# Reading a nanobody interface on a GIY-YIG nuclease family protein

The surface we are looking at combines an extended strand, parts of two helices and a tail at the end of the chain. It offers a binder exposed backbone, hydrophobic side chains and several charges. It belongs to our target, a GIY-YIG nuclease family protein from the Bacteroidota/Chlorobiota group.

Target sequence: MNFVYVLKSQQDGKRYIGLTNNLEKRLRQHNSGKVKSTKNRRPFSLVYYEEFEDRSEAAQREKFFKTGKGREFLNNKLMVL

Starting nanobody: QVQLQESGGGSVQAGGSLTLSCAASGYIDDHYTMGWFRQAPGKENEGVAAILLLLSSTTYADSVKGRFTISRDNAKDTVYLRMNSLKPEDTAIYYCASRDIGDISLNPPIYWGQGTQVTVSS

Predicted structure:
């Protein structure tokens, strides 16, 4: 199972979008400082995810969330604080 | 489809604590986010805390960080808001809310409870 996931940084309030086959492990990696690109933005909360059997479809969805239309989709979808 | 029932509201003095409960009935799974919103007299509704049921991942409004804790009972469809160090400005009607983020629609509905009053006197 492939997961496209969205994190929210508690430090800067901004999102991070990624792809993994293990959400729990990946969130721990981000929050323990093992991910170079996010270590200075910790801690993170998981705020959204989608599941895909096909990794190629997951990769396309991850790319979509990084576009302006993808950001708009997430703004409408999340129960935002 | 989802019905929410809040409980645990009441009156306390400043510095006190309260715990709110929200029992959900109907279908709920890990694609749901549950949370708390509040509305003070003459003010707009504001988000307080939320929990995405997958991994019980929590977020908080800046005004309540360090004082409030949202949690869930893993065996029940019940979400809690533990409120410590309460201030008069926390006085509001508190609403439980939920949303299915797995819903394919762009703006899936938010399910609301009826609300519970919290009053904090100085």
């Amino acid at each position: 199972m492939n997961f496209v996931y969205v994190l929210k940084s508690q430090q800067d309030g901004k999102r991070y979008i990624g792809l993994t086959n293990n959400l729990e492990k990946r969130l721990r990696q981000h929050n323990s400082g093992k991910v170079k690109s996010t270590k200075n933005r910790r801690p993170f909360s998981l705020v959204y995810y989608e599941e895909f059997e096909d990794r190629s479809e997951a990769a396309q969805r991850e790319k979509f969330f990084k576009t302006g239309k993808g950001r708009e989709f997430l703004n409408n979808k999340l129960m935002v604080l | 489809q989802v019905q929410l029932q809040e409980s645990g509201g009441g009156s306390v003095q400043a510095g006190g604590s309260l715990t709110l409960s929200c029992a959900a009935s109907g279908y709920i799974d890990d694609h749901y986010t549950m949370g708390w919103f509040r509305q003070a007299p003459g003010k707009e509704n504001e988000g307080v805390a939320a929990i995405l049921l997958l991994l019980s991942s929590t977020t908080y409004a800046d005004s309540v960080k360090g004082r409030f804790t949202i949690s869930r009972d893993n065996a029940k469809d019940t979400v809690y808001l533990r409120m410590n160090s309460l201030k008069p400005e926390d006085t509001a009607i508190y609403y439980c809310a939920s949303r299915d983020i797995g819903d394919i629609s762009l703006n899936p509905p938010i399910y609301w409870g009826q609300g519970t009053q919290v009053t904090v006197s100085s």

Numbering runs sequentially along each chain, without an antibody numbering scheme. All structures and binding effects here are computed, and only experiments could confirm them.

At the start, the binder's CDR1 and CDR2 loops lie along the target's strand from Ser45 to Tyr49, with CDR2 also reaching the helix carrying Leu23 and Glu24. CDR3 covers the target's Tyr48, its helical residues Phe73, Asn76 and Lys77, and Met79 in its tail. Each design is made from the best design so far and compared with it.

## 1. Ser57Val

Ser57Val, in CDR2, is strongly disfavored by the calculation. The binder's serine rests against target Leu46 and hydrogen-bonds to its backbone. With valine, no reliable binding arrangement emerges. Valine is branched and has no hydroxyl, which suggests that this spot needs a small hydrogen-bonding side chain.

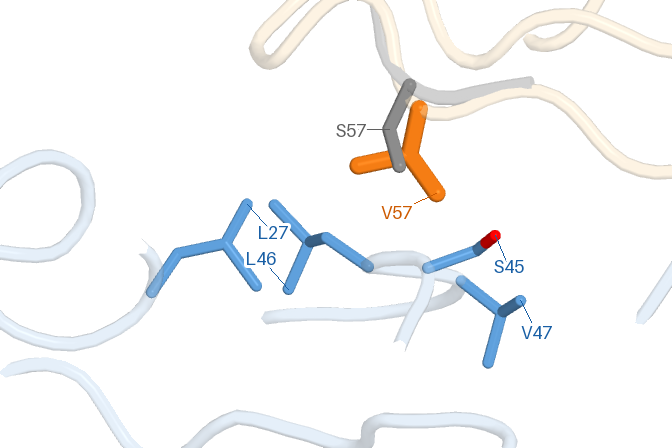
Ser57Val laid onto the earlier pose near target Ser45, Leu46 and Val47, with the old side chain gray, the new one orange and target residues blue. In every panel, a dashed line is a polar contact in that particular model; a bond that most other predictions lack is treated as absent in the text.

## 2. Ser57Asn, Gly102Tyr, Asn107Lys

The calculation heavily disfavors Ser57Asn in CDR2 combined with Gly102Tyr and Asn107Lys in CDR3. Binder Gly102 has no lasting contact to lose, while Asn107 lies against target Asn76. Asparagine at 57 can hydrogen-bond but may be too long for serine's place. The variant's position is uncertain, and we cannot single out a cause.

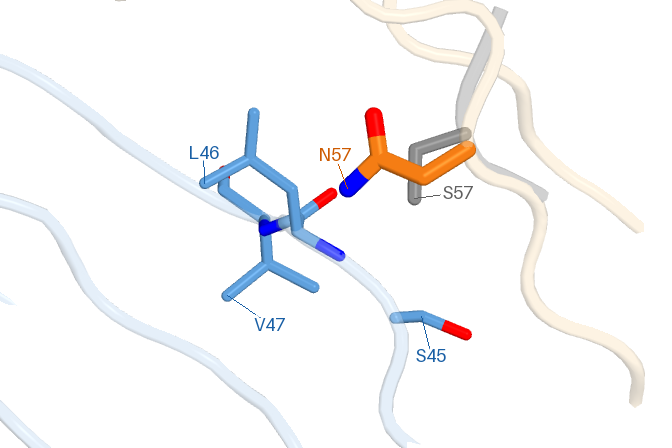
Ser57Asn laid onto the earlier pose, beside target Ser45, Leu46 and Val47.

## 3. His31Asn, Ser105Tyr, Leu106Arg

His31Asn in CDR1, with Ser105Tyr and Leu106Arg in CDR3, is also strongly disfavored. The original residues meet target Tyr49, Lys77 and Phe73, respectively. The model cannot place the variant with confidence. Putting a charge where leucine meets an aromatic ring is one plausible cost.

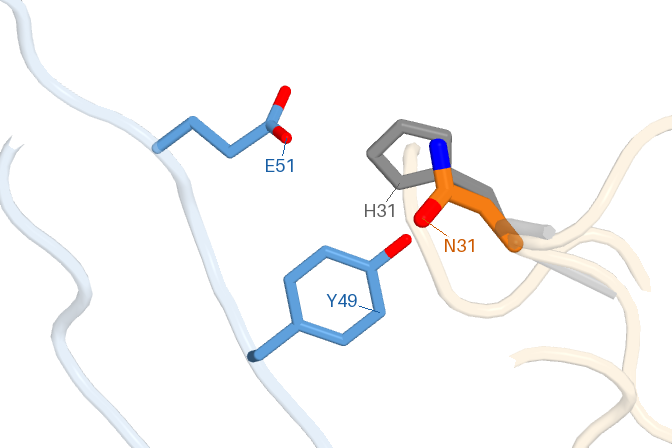
His31Asn laid onto the earlier pose, near target Tyr49 and Glu51.

## 4. Leu55Tyr

For Leu55Tyr in CDR2, the calculation is sharply unfavorable. The binder's leucine nestles against target Leu23 and Glu24, whereas the tyrosine variant finds no dependable fit. A long, rigid ring probably suits this helix surface less well.

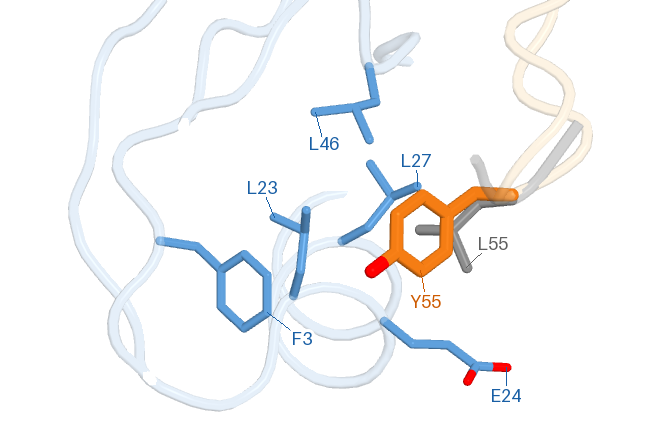
Leu55Tyr with target Leu23, Glu24, Leu27 and Leu46.

## 5. Leu54Ile, Asp103Ala, Ser105His

Together, Leu54Ile in CDR2 and Asp103Ala and Ser105His in CDR3 are disfavored. Binder Leu54 leans on target Tyr49, and the other two hydrogen-bond to target Lys77 through their backbones. Such bonds could survive a change of side chain, but they depend on loop shape. The new arrangement is too uncertain to tell us what gives way.

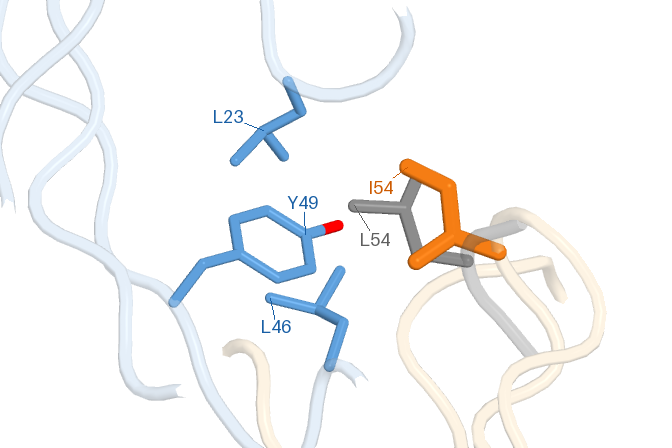
Leu54Ile with target Leu23, Leu46 and Tyr49.

## 6. Ser98Ile

Ser98Ile, in CDR3, is disfavored by a wide margin. The serine only grazes target Met79, so direct contacts explain little. No trustworthy complex is predicted with isoleucine, whose bulk may disturb the base of the loop.

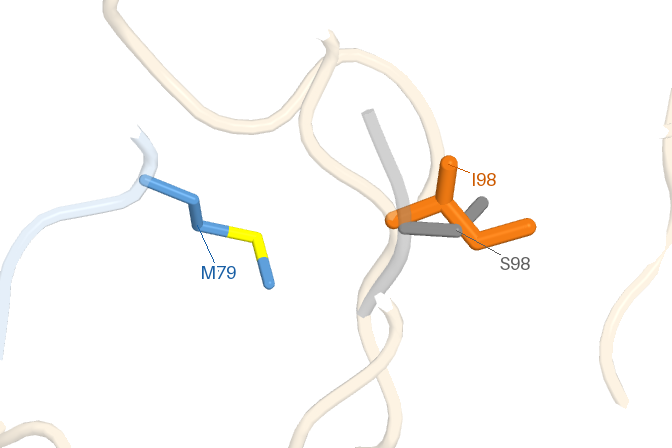
Ser98Ile laid onto the earlier pose, near target Met79.

## 7. Ser57Asp, Ile104Asn, Leu106Ile

The calculation strongly disfavors Ser57Asp in CDR2 with Ile104Asn and Leu106Ile in CDR3. The original residues bond to target Leu46, brush Lys77 and lie against Phe73, respectively. The variant has no clear placement. Aspartate's side chain normally cannot donate a hydrogen bond as serine's can, which may contribute.

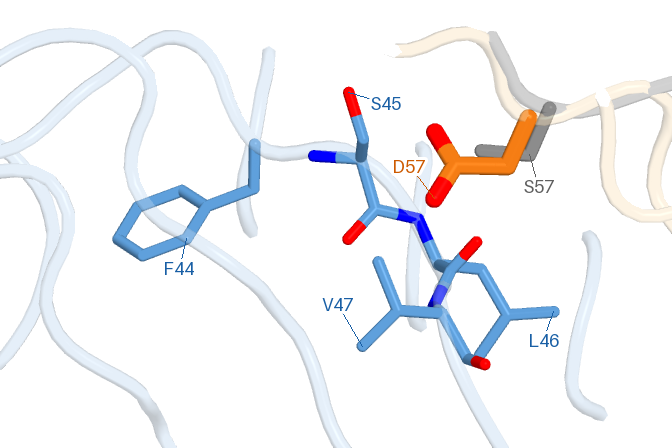
Ser57Asp laid onto the earlier pose, beside target Phe44, Ser45, Leu46 and Val47.

## 8. Ser57Gly, Asp103Pro

Ser57Gly in CDR2 and Asp103Pro in CDR3 make a disfavored pair. Glycine gives up the hydrogen bond to target Leu46, and proline, which lacks a backbone NH, loses the one to target Lys77. Binder Leu106 also leaves target Phe73. There is some compensation, as binder Leu54 and Leu55 reach Leu46 and Gly102 bonds to Lys77, but apparently too little.

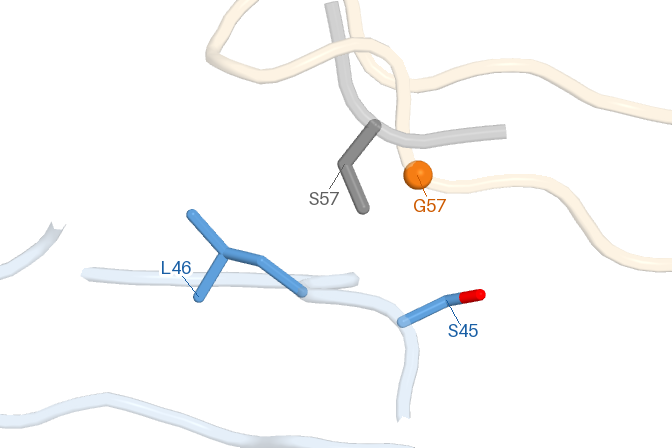
Ser57Gly with target Ser45 and Leu46.

## 9. Leu55Phe, Ser57Met

Pairing Leu55Phe with Ser57Met in CDR2 is heavily disfavored. The binder's contacts with target Leu23, Glu24 and Leu46 give way to an unresolved arrangement. Both side chains grow and the hydroxyl disappears, so crowding and a missing hydrogen bond are both plausible.

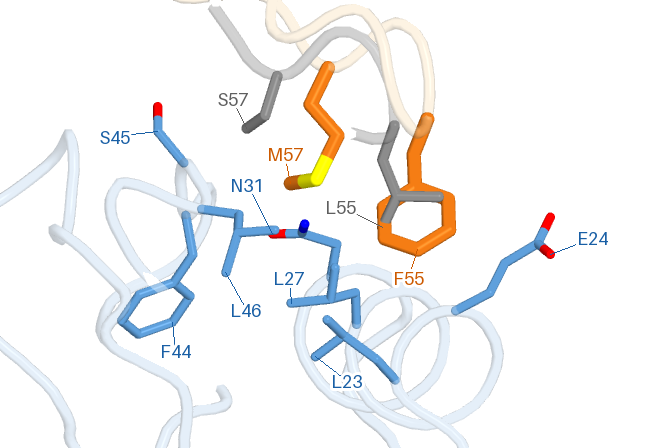
Leu55Phe and Ser57Met with target residues including Leu23, Glu24 and Leu46.

## 10. Ser57Phe, Ser98Trp, Leu106Trp

Ser57Phe in CDR2, plus Ser98Trp and Leu106Trp in CDR3, is strongly disfavored by the calculation. Large rings replace the residues beside target Leu46, Met79 and Phe73, and no convincing complex results. Even isoleucine fares badly at binder position 98, so this tells us little about tryptophan at 106.

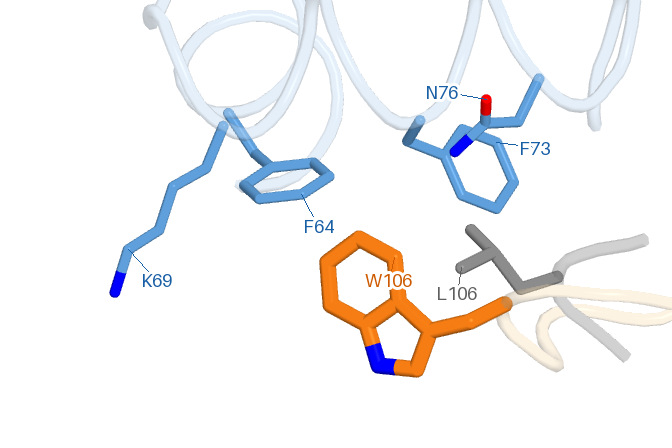
Leu106Trp with target Phe64, Lys69, Phe73 and Asn76.

## 11. His31Lys

His31Lys, in CDR1, is favored by the calculation and becomes the best design so far. Like histidine, the binder's lysine lies against target Tyr49, but it also forms a salt bridge with target Glu51. Its flexible length and positive tip likely let it serve both neighbors.

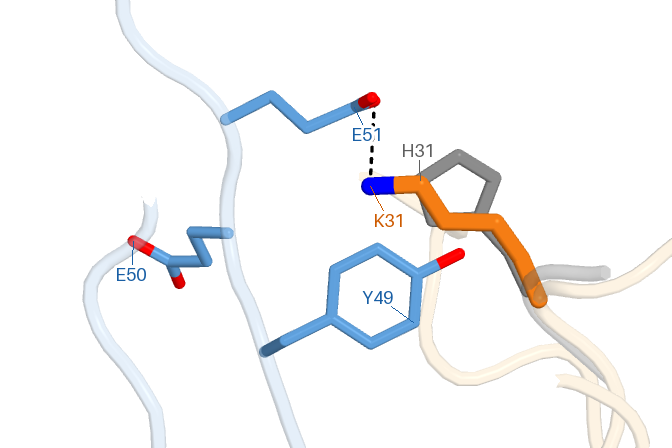
His31Lys with target Tyr49, Glu50 and Glu51.

## 12. Asn107Leu

The calculation is essentially indifferent to Asn107Leu in CDR3. In the best design so far, the asparagine only skims target Asn76. Leucine sits against it more fully, and binder Thr59 reaches target Leu81. The added contact brings no clear predicted gain, so we keep asparagine.

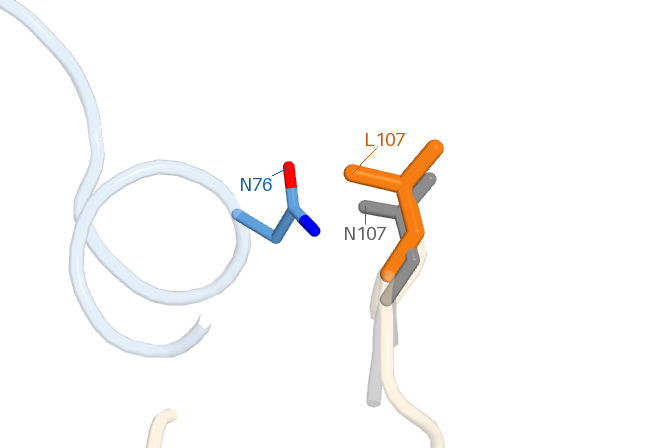
Asn107Leu beside target Asn76.

## 13. Asp30Tyr, Ser98Leu, Asp103Glu

Asp30Tyr in CDR1, with Ser98Leu and Asp103Glu in CDR3, is disfavored. Where aspartate hardly meets target Tyr49, tyrosine rests against it and hydrogen-bonds to Glu51. Binder position 98 still grazes target Met79, and 103 keeps its backbone bond to Lys77. Elsewhere, the binder gains contacts through Ala50, Leu52 and Thr59, while its Lys31 leaves Tyr49, Leu55 leaves Leu23, and Arg99 loses its bond to Leu78. This mixed exchange does not clearly explain the result.

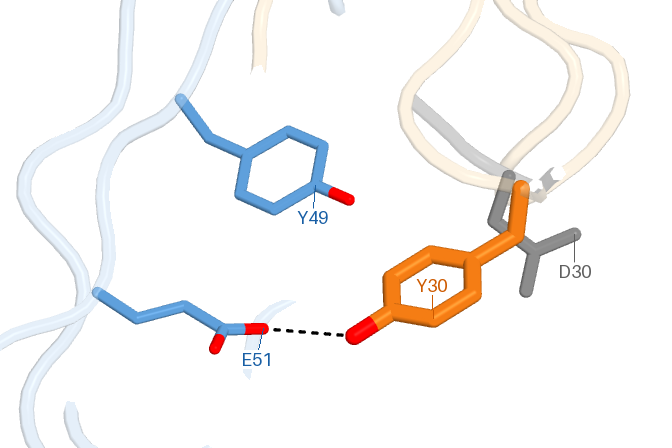
Asp30Tyr with target Tyr49 and Glu51.

## 14. Leu52Arg

The calculation comes down hard against Leu52Arg in CDR2. The binder's leucine covers target Leu46 and Val47, and with arginine the model cannot settle on a fit. Burying a long, charged side chain against this hydrophobic patch is probably costly.

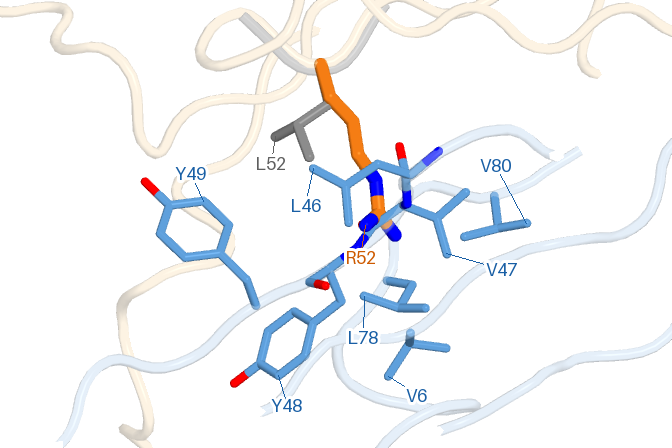
Leu52Arg laid onto the earlier pose, among target residues including Leu46, Val47 and Tyr49.

## 15. Leu55Val, Ser105Ala

Leu55Val in CDR2 with Ser105Ala in CDR3 is strongly disfavored. Leucine reaches target Leu23 and Glu24, and serine's backbone bonds to Lys77, but the variant's contacts cannot be read reliably. Valine may be too short, just as the aromatic rings may be too large, though alanine could share the blame.

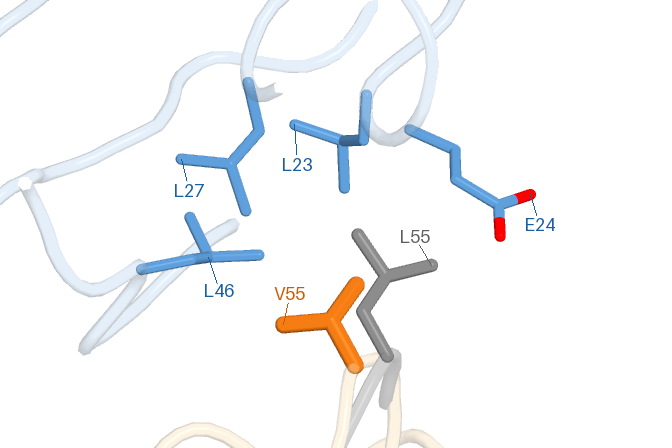
Leu55Val with target Leu23, Glu24, Leu27 and Leu46.

## 16. Pro108Met, Ile110Leu

The calculation favors Pro108Met with Ile110Leu in CDR3, and both carry forward into the best design so far. Proline contacts target Lys77, while the longer methionine also reaches Tyr48 and Phe73. Leucine largely gives up isoleucine's contact with target Met79. Covering the aromatic patch may help, but neither substitution is tested alone.

Binder Ala50, Leu52 and Thr59 gain contacts with target Met79, Tyr49 and Val47, respectively. Meanwhile binder Lys31 leaves Tyr49, Leu55 leaves Leu23, and Arg99 loses its bond to Asn76. Most of these shifts also appear in design 13, so they are unlikely to explain the gain by themselves.

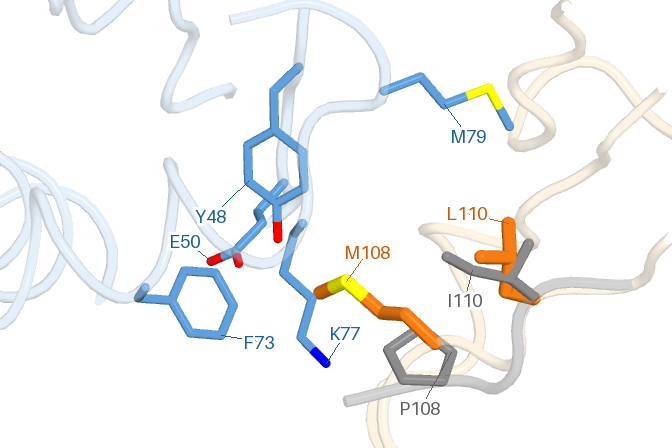
Pro108Met and Ile110Leu, with the old binder laid onto the new pose, near target Tyr48, Phe73, Lys77 and Met79.

## 17. Ser98Thr, Leu106Phe, Met108Ser

Ser98Thr, Leu106Phe and Met108Ser, all in CDR3, are favored together and give us a new best design so far. Binder Leu106 has by now lost steady contact. Phenylalanine settles against target Phe73 and Asn76, bonding to the latter through its backbone. Serine trades methionine's broad contact for a hydrogen bond to target Lys77, and threonine still only brushes Met79.

Binder Arg99 and Asp103 regain bonds to Asn76 and Lys77, respectively, and Ile104 meets target Glu50, although binder Asn107 loses a backbone bond to Lys77. The smaller residue at 108 may make room for the ring at 106, but the credit belongs to the combination.

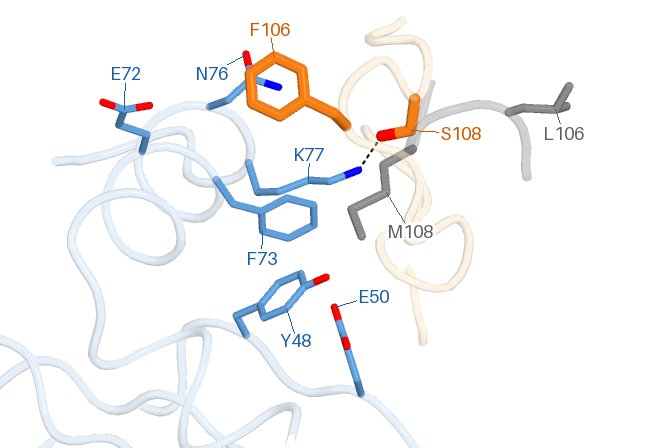
Met108Ser and Leu106Phe with target residues including Tyr48, Phe73, Asn76 and Lys77.

## 18. Thr98Ser, Ser105Glu, Phe106Arg

Thr98Ser, Ser105Glu and Phe106Arg in CDR3 are jointly disfavored. Little changes at binder position 98. Arginine loses phenylalanine's contacts with target Phe73 and Asn76, and the backbone bonds from binder positions 103 and 105 to target Lys77 disappear. Glutamate finds no steady partner despite that lysine's charge. The loop seems to loosen from the helix.

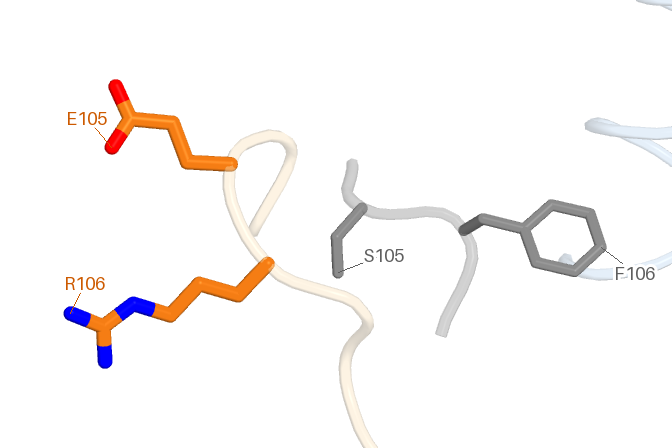
Phe106Arg and Ser105Glu, with the old binder laid onto the new pose and no target residue close enough to draw.

## 19. Thr58Phe

Thr58Phe, in CDR2, is disfavored by the calculation. The backbone hydrogen bond to target Ser45 survives, but the ring adds no contact, and binder Thr33 loses touch with target Met79. The cost may be indirect, through a shift in how the binder sits.

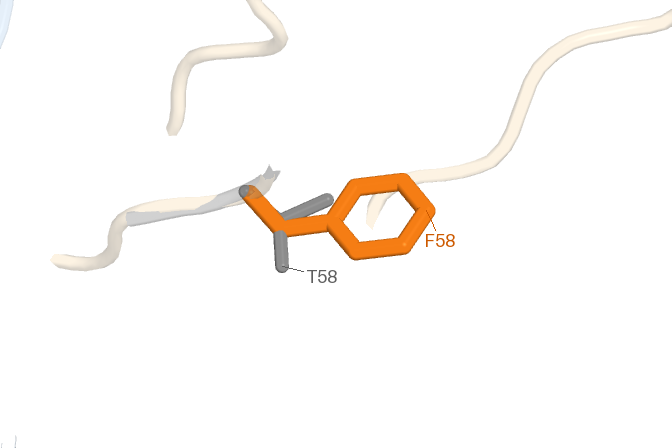
Thr58Phe, with no target residue close enough to draw.

## What this target wants from a binder

The best overall is design 17, which carries His31Lys, Ser98Thr, Leu106Phe, Pro108Ser and Ile110Leu. The calculation favors it strongly over the start and models its interface with confidence.

Final nanobody: QVQLQESGGGSVQAGGSLTLSCAASGYIDDKYTMGWFRQAPGKENEGVAAILLLLSSTTYADSVKGRFTISRDNAKDTVYLRMNSLKPEDTAIYYCATRDIGDISFNSPLYWGQGTQVTVSS

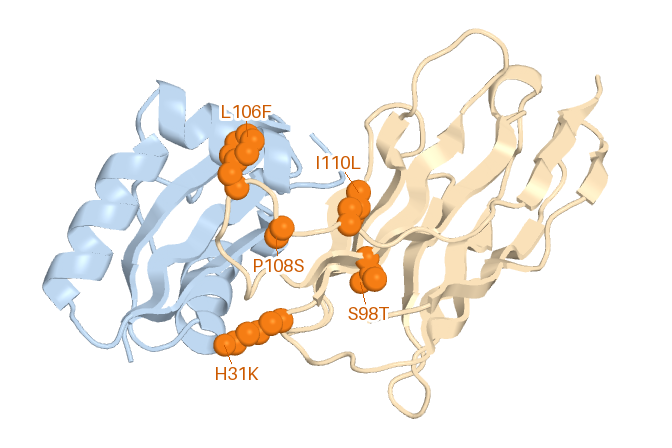
The final complex, with the target pale blue, the binder pale orange and side chains that differ from the start as orange spheres.

Along the target's strand, the predictions favor a positive side chain at binder position 31 for Glu51, leucine at 52 over Leu46 and Val47, and serine at 57 bonding to the Leu46 backbone. Leucine at binder position 55 remains the preferred neighbor for target Glu24.

At the target's Phe73–Lys77 helix, they favor phenylalanine at binder position 106 together with serine at 108, in a loop whose backbone bonds to Lys77 at 103 and 105. Binder Arg99 bonds to this helix's backbone, and Thr33, Phe37 and Ala50 surround target Met79, though these binder positions are never varied.

The predictions argue against arginine at binder position 52, against bulk at 58 and 98, and against replacing Leu55 or Ser57. Arginine at 106 also looks unpromising, although it appears only in combinations. Added contact alone is a poor guide here, and the favored designs match the target's local chemistry while keeping the CDR2 anchors in place.